User: The target is interleukin-27 subunit beta.

Target sequence: MAPRLLLALALWAGCSPCSGREAPTQSRVWCWAFRYPMAVDCFWTLPPAANSTRPTAFIATYRLGVAAHGESQPCLQPTPEATSCTIPDVQMFSMVPYMLNVTAVHPGGSSSSFVTFVPEHIIKPDPPEGVHLRPVHGQGLRVQWEPPRSWPFPEIFSLKYWIRYKRHGAARFRQVGPIEATSFTLRAVKPHARYCVQVAARDLTDYGQSSHWSLPATASGPLGQ

Starting binder: MKKKFRKKFNLRKMLFRLKRRAKVFKKDIKNSGGSKKKEKKKQLIFMILYIKQIKKYLKKEEE

Predicted structure:
């Protein structure tokens, strides 16, 4: 959650607020397709109203198209107080962008924020899971992993992968990819040297962004005997 | 069982929508130029790929 927020804010943080004193009247709203094409998941941070009352609820709706005449539908919230919602049943390759509207409700009134997006442009898989290393005598370190569990149809909407690895204490990673399989053997490893290995995923057709790197896995190169 | 039926239903709905969308894109590409046309052609290629992959998956599930 936080790493995705920080990464997204870094990409768009080129525009500063007008001053450091006033509270923003607009919320930050963003969406990712972690589970393409089943859903788009959206998140927001809405500031309190100028009279400092916290919002009591949010109303999230979306429509296809930025024109005012599109029919709005609910973005599914787990609770009215939640700061996230899900757009189900995503239309692939929509001719018009989606528009999400989030209205914060509080005793002193309400405020709204909008975001527009194209589902394919906001694809971002979760990191691969279950990264496991096995030394293979005479060949190197075999790396195996699974697609992210959140990705619903890896056999239809394929992912490709990159591996980065380094020796313990080294400053720089080496990188290998793209790899369409869920395993790969690293051949340029030293016997008895300890390695840190991570894997990332991206949509095979290059829409959207790569995942974050996986949790690291460590192992030593094959023993010399 | 209910989850497998719901999964197939969702995929058939996606397939129907993709076929319709691809037809619209084929027509729209004729009226487009420049980088917009290039992007629409790329999208059409991927729609055709996904149509094939969904059909292949649904065939496997029927066996």
């Amino acid at each position: 959650m936080a790493p995705r927020l920080l990464l997204a804010l870094a990409l768009w943080a080129g525009c500063s607020p007008c001053s450091g004193r006033e509270a923003p009247t607009q919320s930050r709203v963003w969406c990712w397709a972690f589970r393409y094409p089943m859903a788009v998941d959206c998140f927001w941070t809405l500031p309190p109203a100028a009279n400092s009352t916290r919002p009591t609820a949010f109303i999230a709706t979306y429509r296809l198209g930025v024109a005012a005449h599109g029919e709005s539908q609910p973005c599914l919230q787990p609770t009215p107080e939640a700061t996230s919602c899900t757009i189900p049943d995503v239309q692939m390759f929509s001719m018009v962008p989606y528009m999400l509207n989030v209205t914060a409700v509080h005793p002193g009134g309400s405020s709204s924020s909008f975001v527009t997006f194209v589902p394919e442009h906001i694809i971002k898989p979760d990191p691969p899971e279950g990264v496991h290393l096995r030394p293979v005598h005479g060949q190197g370190l075999r790396v195996q992993w699974e697609p992210p569990r959140s990705w619903p149809f890896p056999e239809i909407f394929s992912l490709k992968y990159w591996i980065r690895y380094k020796r313990h204490g080294a400053a720089r990673f080496r990188q290998v990819g793209p790899i369409e399989a869920t395993s790969f053997t690293l051949r340029a490893v030293k016997p008895h040297a300890r390695y840190c290995v991570q894997v990332a995923a991206r949509d095979l057709t290059d829409y959207g962004q790569s995942s974050h790197w996986s949790l690291p896995a460590t192992a030593s190169g094959p023993l010399g005997q | 069982m209910k989850k497998k039926f719901r999964k197939k239903f969702n995929l058939r709905k996606m397939l129907f929508r993709l076929k319709r969308r691809a037809k619209v894109f084929k027509k729209d590409i004729k009226n487009s130029g420049g980088s917009k046309k290039k992007e629409k052609k790329k999208q059409l290629i991927f729609m055709i790929l996904y149509i094939k992959q969904i059909k292949k998956y649904l065939k496997k599930e029927e066996e």

Model: All structures and binding outcomes here are model predictions, so experiments might show something different.

User: Should the binder substitution Tyr57Phe be considered a gain-of-binding variant?

Model: No, predicted binding is neutral. Tyr57, on the binder's second helix, lies against the target's Glu155 and Ile156. Phenylalanine keeps both contacts and adds target Phe153, so the hydroxyl seems dispensable. The starting design remains the running best.

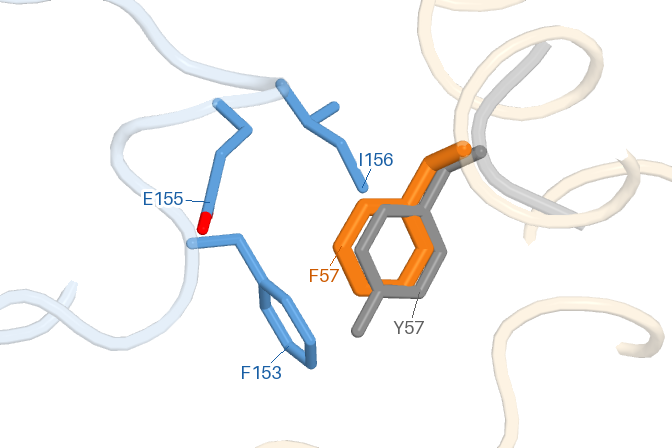
Tyr57Phe beside target Phe153, Glu155 and Ile156, with the old side chain gray, the new one orange and target residues blue. Dashes in these pictures mark polar contacts in a single prediction; a bond that most other predictions lack is treated as absent in the text.

User: How does Val24Ile with Gln43Tyr stack up against the running best?

Model: Roughly level in the predictions, so neither is kept. On the first helix, Val24 grazes target Met95, while isoleucine finds no lasting contact. On the second, tyrosine retains Gln43's contact with target Phe93 and also reaches Tyr207, without evident benefit to the pair.

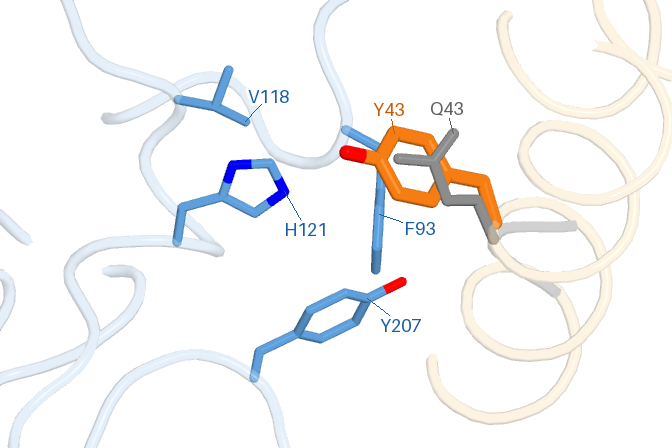
Gln43Tyr with target Phe93, Val118, His121 and Tyr207.

User: Could Lys7Arg cost the binder some of its grip?

Model: No, the modelled grip stays as before. Lys7, on the first helix, rests against target Phe153. Arginine preserves that contact and the positive charge, but its added hydrogen bond to the backbone of target Pro152 brings no clear advantage. Lysine stays.

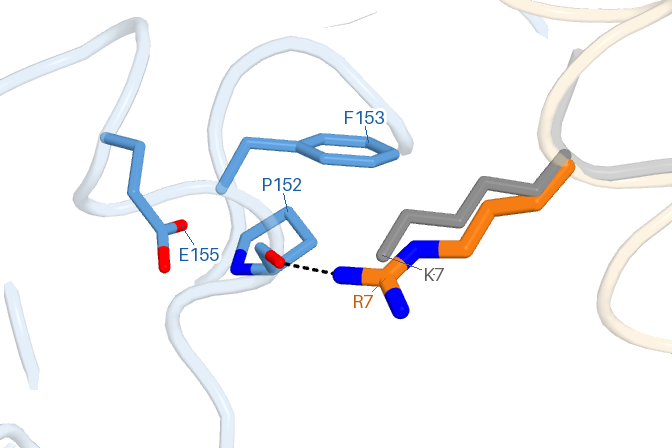
Lys7Arg with target Pro152, Phe153 and Glu155.

User: Gain, loss or no change from Lys7Val with Leu18Arg?

Model: A large predicted loss, and both are dropped. These first-helix residues originally touch target Phe153 and Met92, respectively, but the variant cannot be placed reliably on the target. Putting a charge against nonpolar Met92 may be costly, though this trial cannot separate the substitutions.

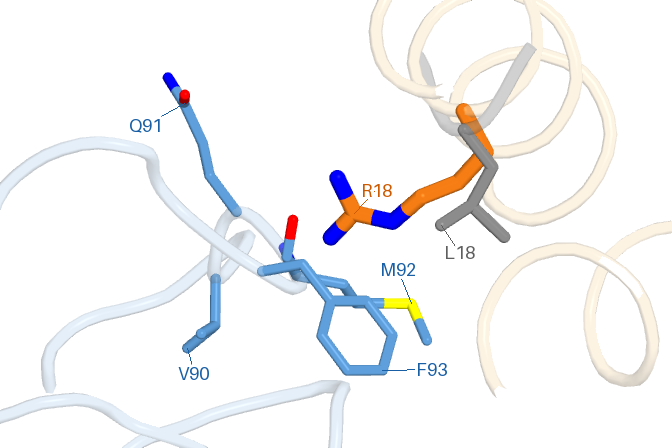
Leu18Arg, overlaid on the earlier design's pose, with target Val90, Gln91, Met92 and Phe93.

User: Tell me whether Lys7Glu with Glu39Asp leaves binding better or worse.

Model: Neither; predicted binding is about equal, and the pair is not kept. Binder position 7 still touches target Phe153 with its charge reversed, suggesting that this contact uses the side chain's carbon stem. On the second helix, Glu39 brushes target Tyr207, whereas the shorter aspartate has no consistent partner.

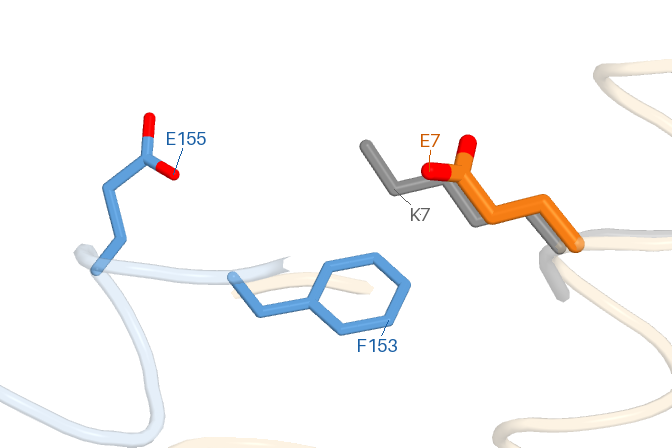
Lys7Glu with target Phe153 and Glu155.

User: Should Met47Ala be considered a gain-of-binding variant?

Model: No, it is predicted to lose binding, so methionine stays. Met47, on the second helix, leans on target Phe93. Alanine still touches that ring, and binder Phe46 joins in, but a methyl group probably covers it less well than methionine's long, flexible side chain.

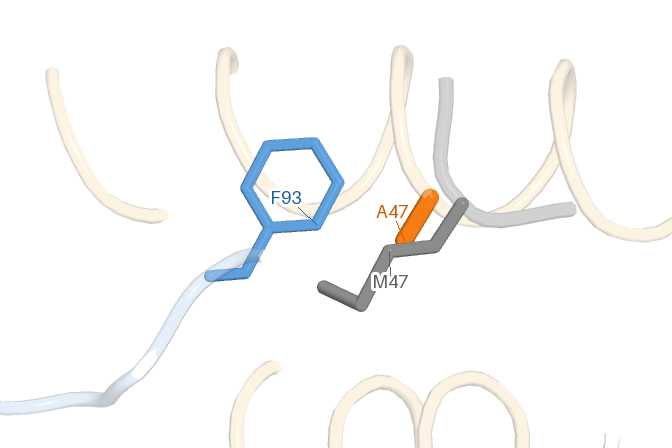
Met47Ala with target Phe93.

User: How does Leu11His stack up against the running best?

Model: Far behind it in predicted binding, so leucine stays. Leu11, on the first helix, nestles against target Phe153 and Ile156. With histidine, no dependable bound arrangement emerges. A polar ring plausibly suits this greasy patch much less well than branched, nonpolar leucine.

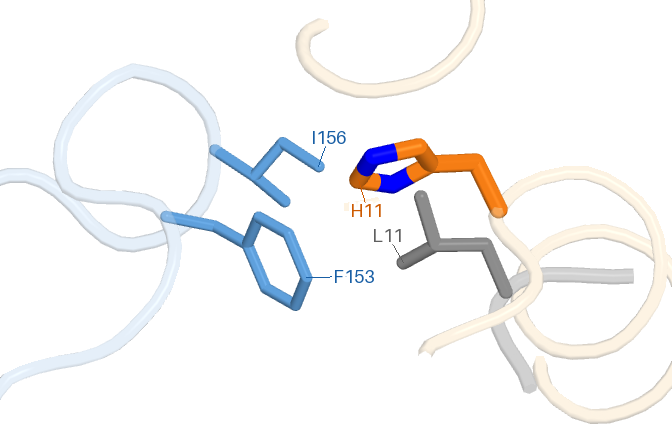
Leu11His with target Phe153 and Ile156.

User: Could Met14Phe cost the binder some of its grip?

Model: No, the predicted grip tightens, making this the running best. Met14, on the first helix, touches target Pro37 and Phe157; phenylalanine meets Pro37 and Met92. Its broad, rigid ring may fill this hydrophobic area better. Other contacts shift too: binder Glu39 gains a hydrogen bond to target Tyr207, while binder Arg17 loses its salt bridge to target Asp89.

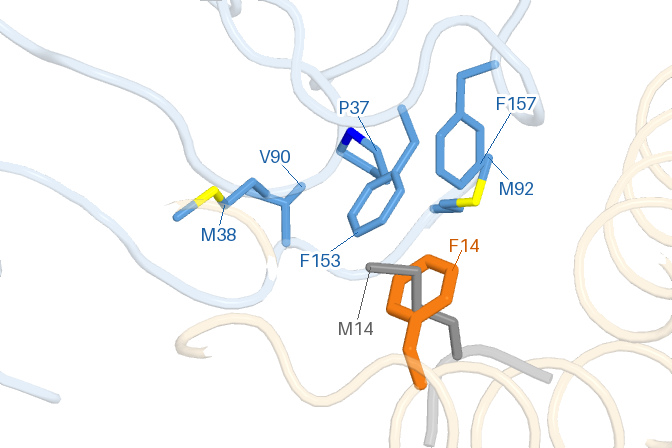
Met14Phe with target Pro37, Met38, Val90, Met92, Phe153 and Phe157.

User: Gain, loss or no change from Tyr50Val?

Model: A predicted loss, so tyrosine stays. Both side chains reach target Met92 and Phe157 from the second helix, but the smaller valine probably leaves space unfilled. Binder Arg21 also loses its hydrogen bond to the backbone of target Met92, which may contribute.

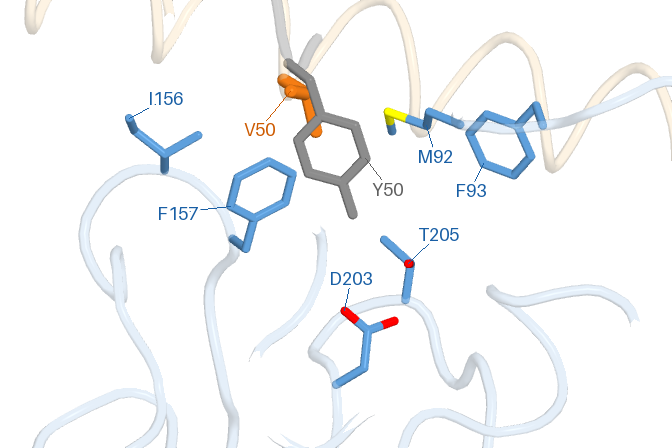
Tyr50Val with target Met92, Phe93, Ile156, Phe157, Asp203 and Thr205.

User: Tell me whether Phe46Thr leaves binding better or worse than the running best.

Model: Better, by prediction, and it is carried forward with Met14Phe. Phe46, on the second helix, contacts target Phe93, Thr205 and Tyr207. Threonine keeps the first two, while binder Lys42 now lies along Tyr207 and hydrogen-bonds to the Thr205 backbone. Removing the bulky ring may give that lysine room to settle.

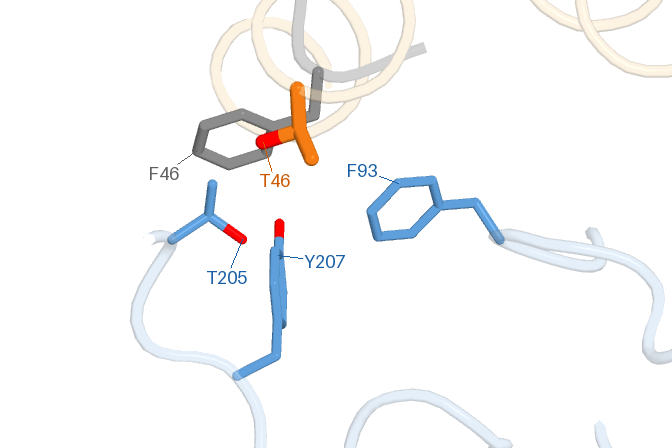
Phe46Thr with target Phe93, Thr205 and Tyr207.

User: Should Gln53Asn be considered a gain-of-binding variant?

Model: No, computed binding is neutral, and the running best is unchanged. At this second-helix position, both amides touch target Ile156 and hydrogen-bond to its backbone. The shorter side chain appears to do the same job, despite some rearranged contacts elsewhere.

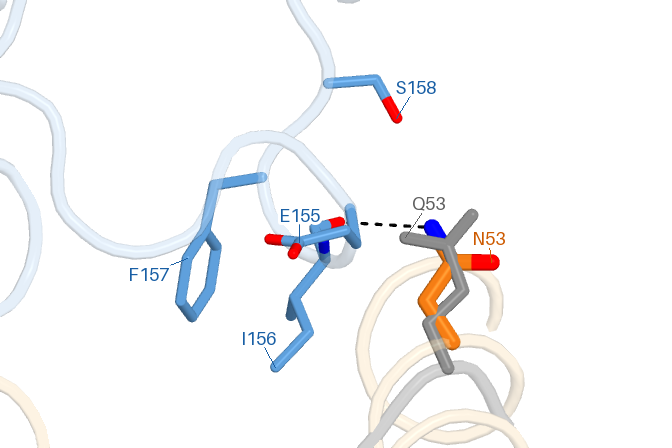
Gln53Asn with target Glu155, Ile156, Phe157 and Ser158.

User: How does Gln43Asp stack up against the running best?

Model: Roughly level in the model, so it is not adopted. Aspartate keeps glutamine's contact with target Phe93 and adds a hydrogen bond to Tyr207. Losses elsewhere, including binder Phe14's contact with target Phe157, may offset the gains.

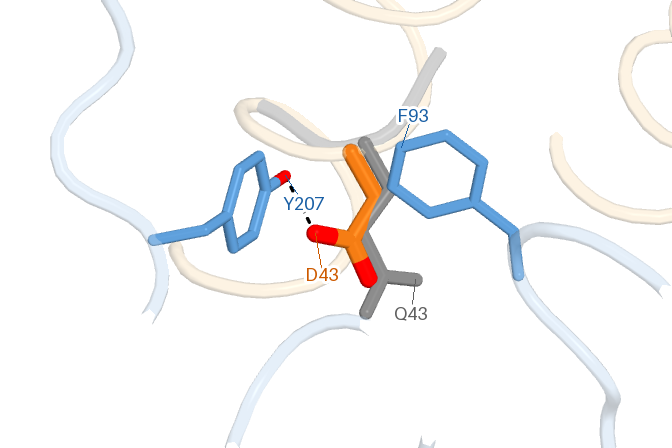
Gln43Asp with target Phe93 and Tyr207.

User: Could Arg6Ala with Leu49Met cost the binder some grip?

Model: No, the expected grip stays as before, and neither is kept. Arg6, on the first helix, forms a salt bridge with target Glu155, hydrogen-bonds to the Pro152 backbone and touches Phe153; alanine merely skims Phe153. On the second helix, either residue at 49 only grazes target Thr205. The contacts do not explain why so little changes.

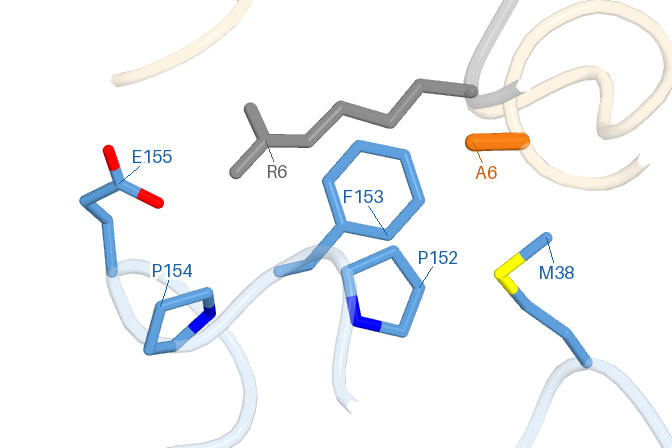
Arg6Ala with target Met38, Pro152, Phe153, Pro154 and Glu155.

User: Gain, loss or no change from Lys42His with Gln43Asp?

Model: No predicted change, so the running best stands. Histidine preserves lysine's hydrogen bond to the target's Thr205 backbone and its contact with Tyr207. Both new residues also hydrogen-bond to Tyr207, but binder Phe14 and Tyr50 each lose hydrophobic contact, perhaps cancelling any benefit.

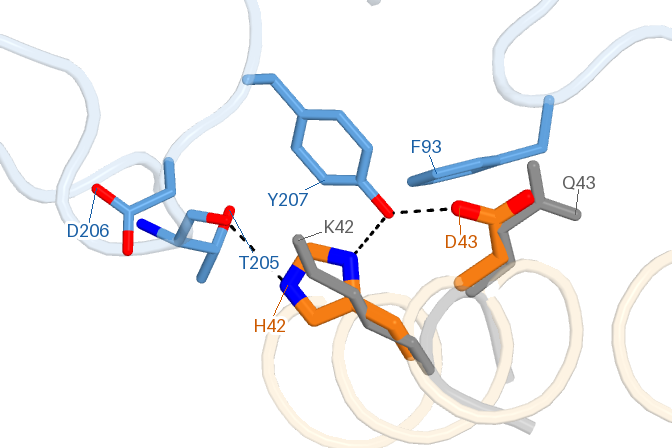
Lys42His and Gln43Asp with target Phe93, Thr205, Asp206 and Tyr207.

User: Tell me whether Phe25His leaves binding better or worse.

Model: Neither; modelled binding looks about equal, and phenylalanine stays. Phe25, on the first helix, sits against target Met95, while histidine only brushes Met95 and Phe93. Close contact here seems to matter little.

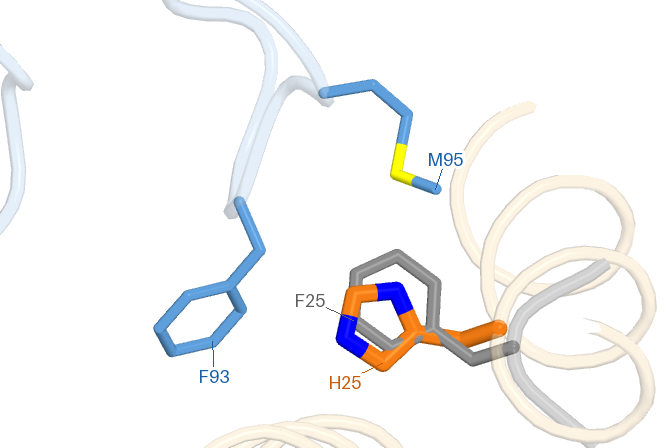
Phe25His with target Phe93 and Met95.

User: Should Gln53Asn with Tyr57Glu be considered a gain-of-binding variant?

Model: Yes, it is predicted to gain binding, and both are kept. Asn53 preserves the hydrogen bond to target Ile156's backbone. Glu57 retains tyrosine's contacts with target Glu155 and Ile156, loses Phe153, and brings a negative charge near Glu155, which would normally repel it. Binder Lys7, however, replaces Arg6 in a salt bridge to Glu155, and binder Lys13 pairs with target Asp89; these shifts may compensate. Since Gln53Asn alone is neutral, the gain seems to need Tyr57Glu, by itself or in combination.

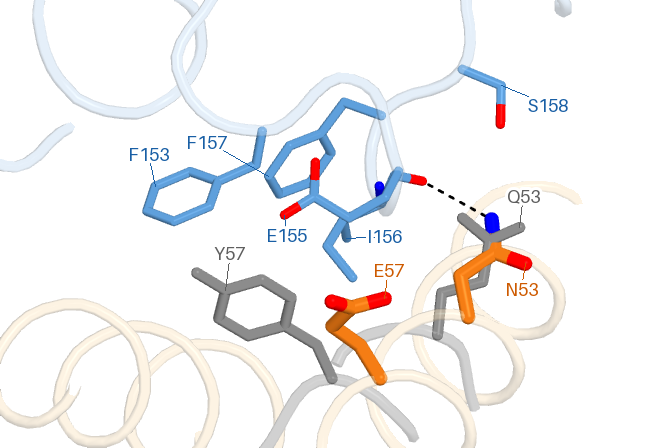
Gln53Asn and Tyr57Glu with target Phe153, Glu155, Ile156, Phe157 and Ser158.

User: Which design is best overall?

Model: The one carrying Met14Phe, Phe46Thr, Gln53Asn and Tyr57Glu. Its predicted binding is far better than the starting design's, and its interface is modelled with confidence.

Final binder: MKKKFRKKFNLRKFLFRLKRRAKVFKKDIKNSGGSKKKEKKKQLITMILYIKNIKKELKKEEE

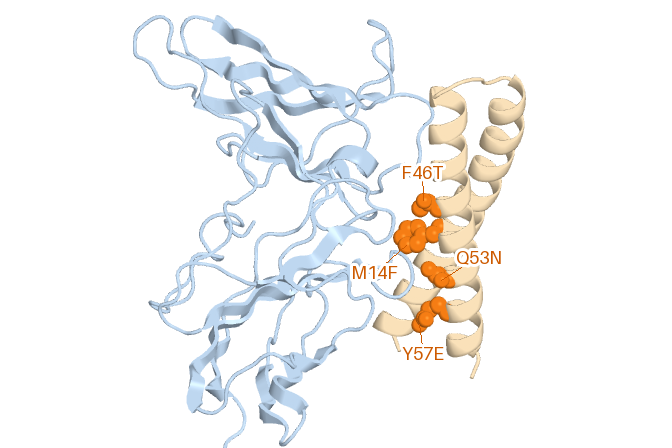
The whole final complex, with the target pale blue, the binder pale orange and side chains that differ from the start as orange spheres.

User: What does this target want from a binder?

Model: The predictions favor substantial hydrophobic side chains over the target's Pro37, Met92, Phe93, Phe153, Ile156 and Phe157. On the binder, that means leucine at 11, phenylalanine at 14, methionine at 47, tyrosine at 50 and probably leucine at 18. Near target Thr205 and Tyr207, they prefer small threonine to phenylalanine at binder position 46.

Around this core, binder Arg21, Lys42 and Asn53 hydrogen-bond to the target's backbone, while binder Lys7 pairs with target Glu155, and binder Lys13 and Arg17 with target Asp89. Glutamate at binder position 57 is favored alongside Asn53, though extra hydrogen bonds from 7, 42 or 43 bring no clear gain.

The predictions argue against shrinking binder residues 47 or 50, placing histidine at 11, or combining valine at 7 with arginine at 18.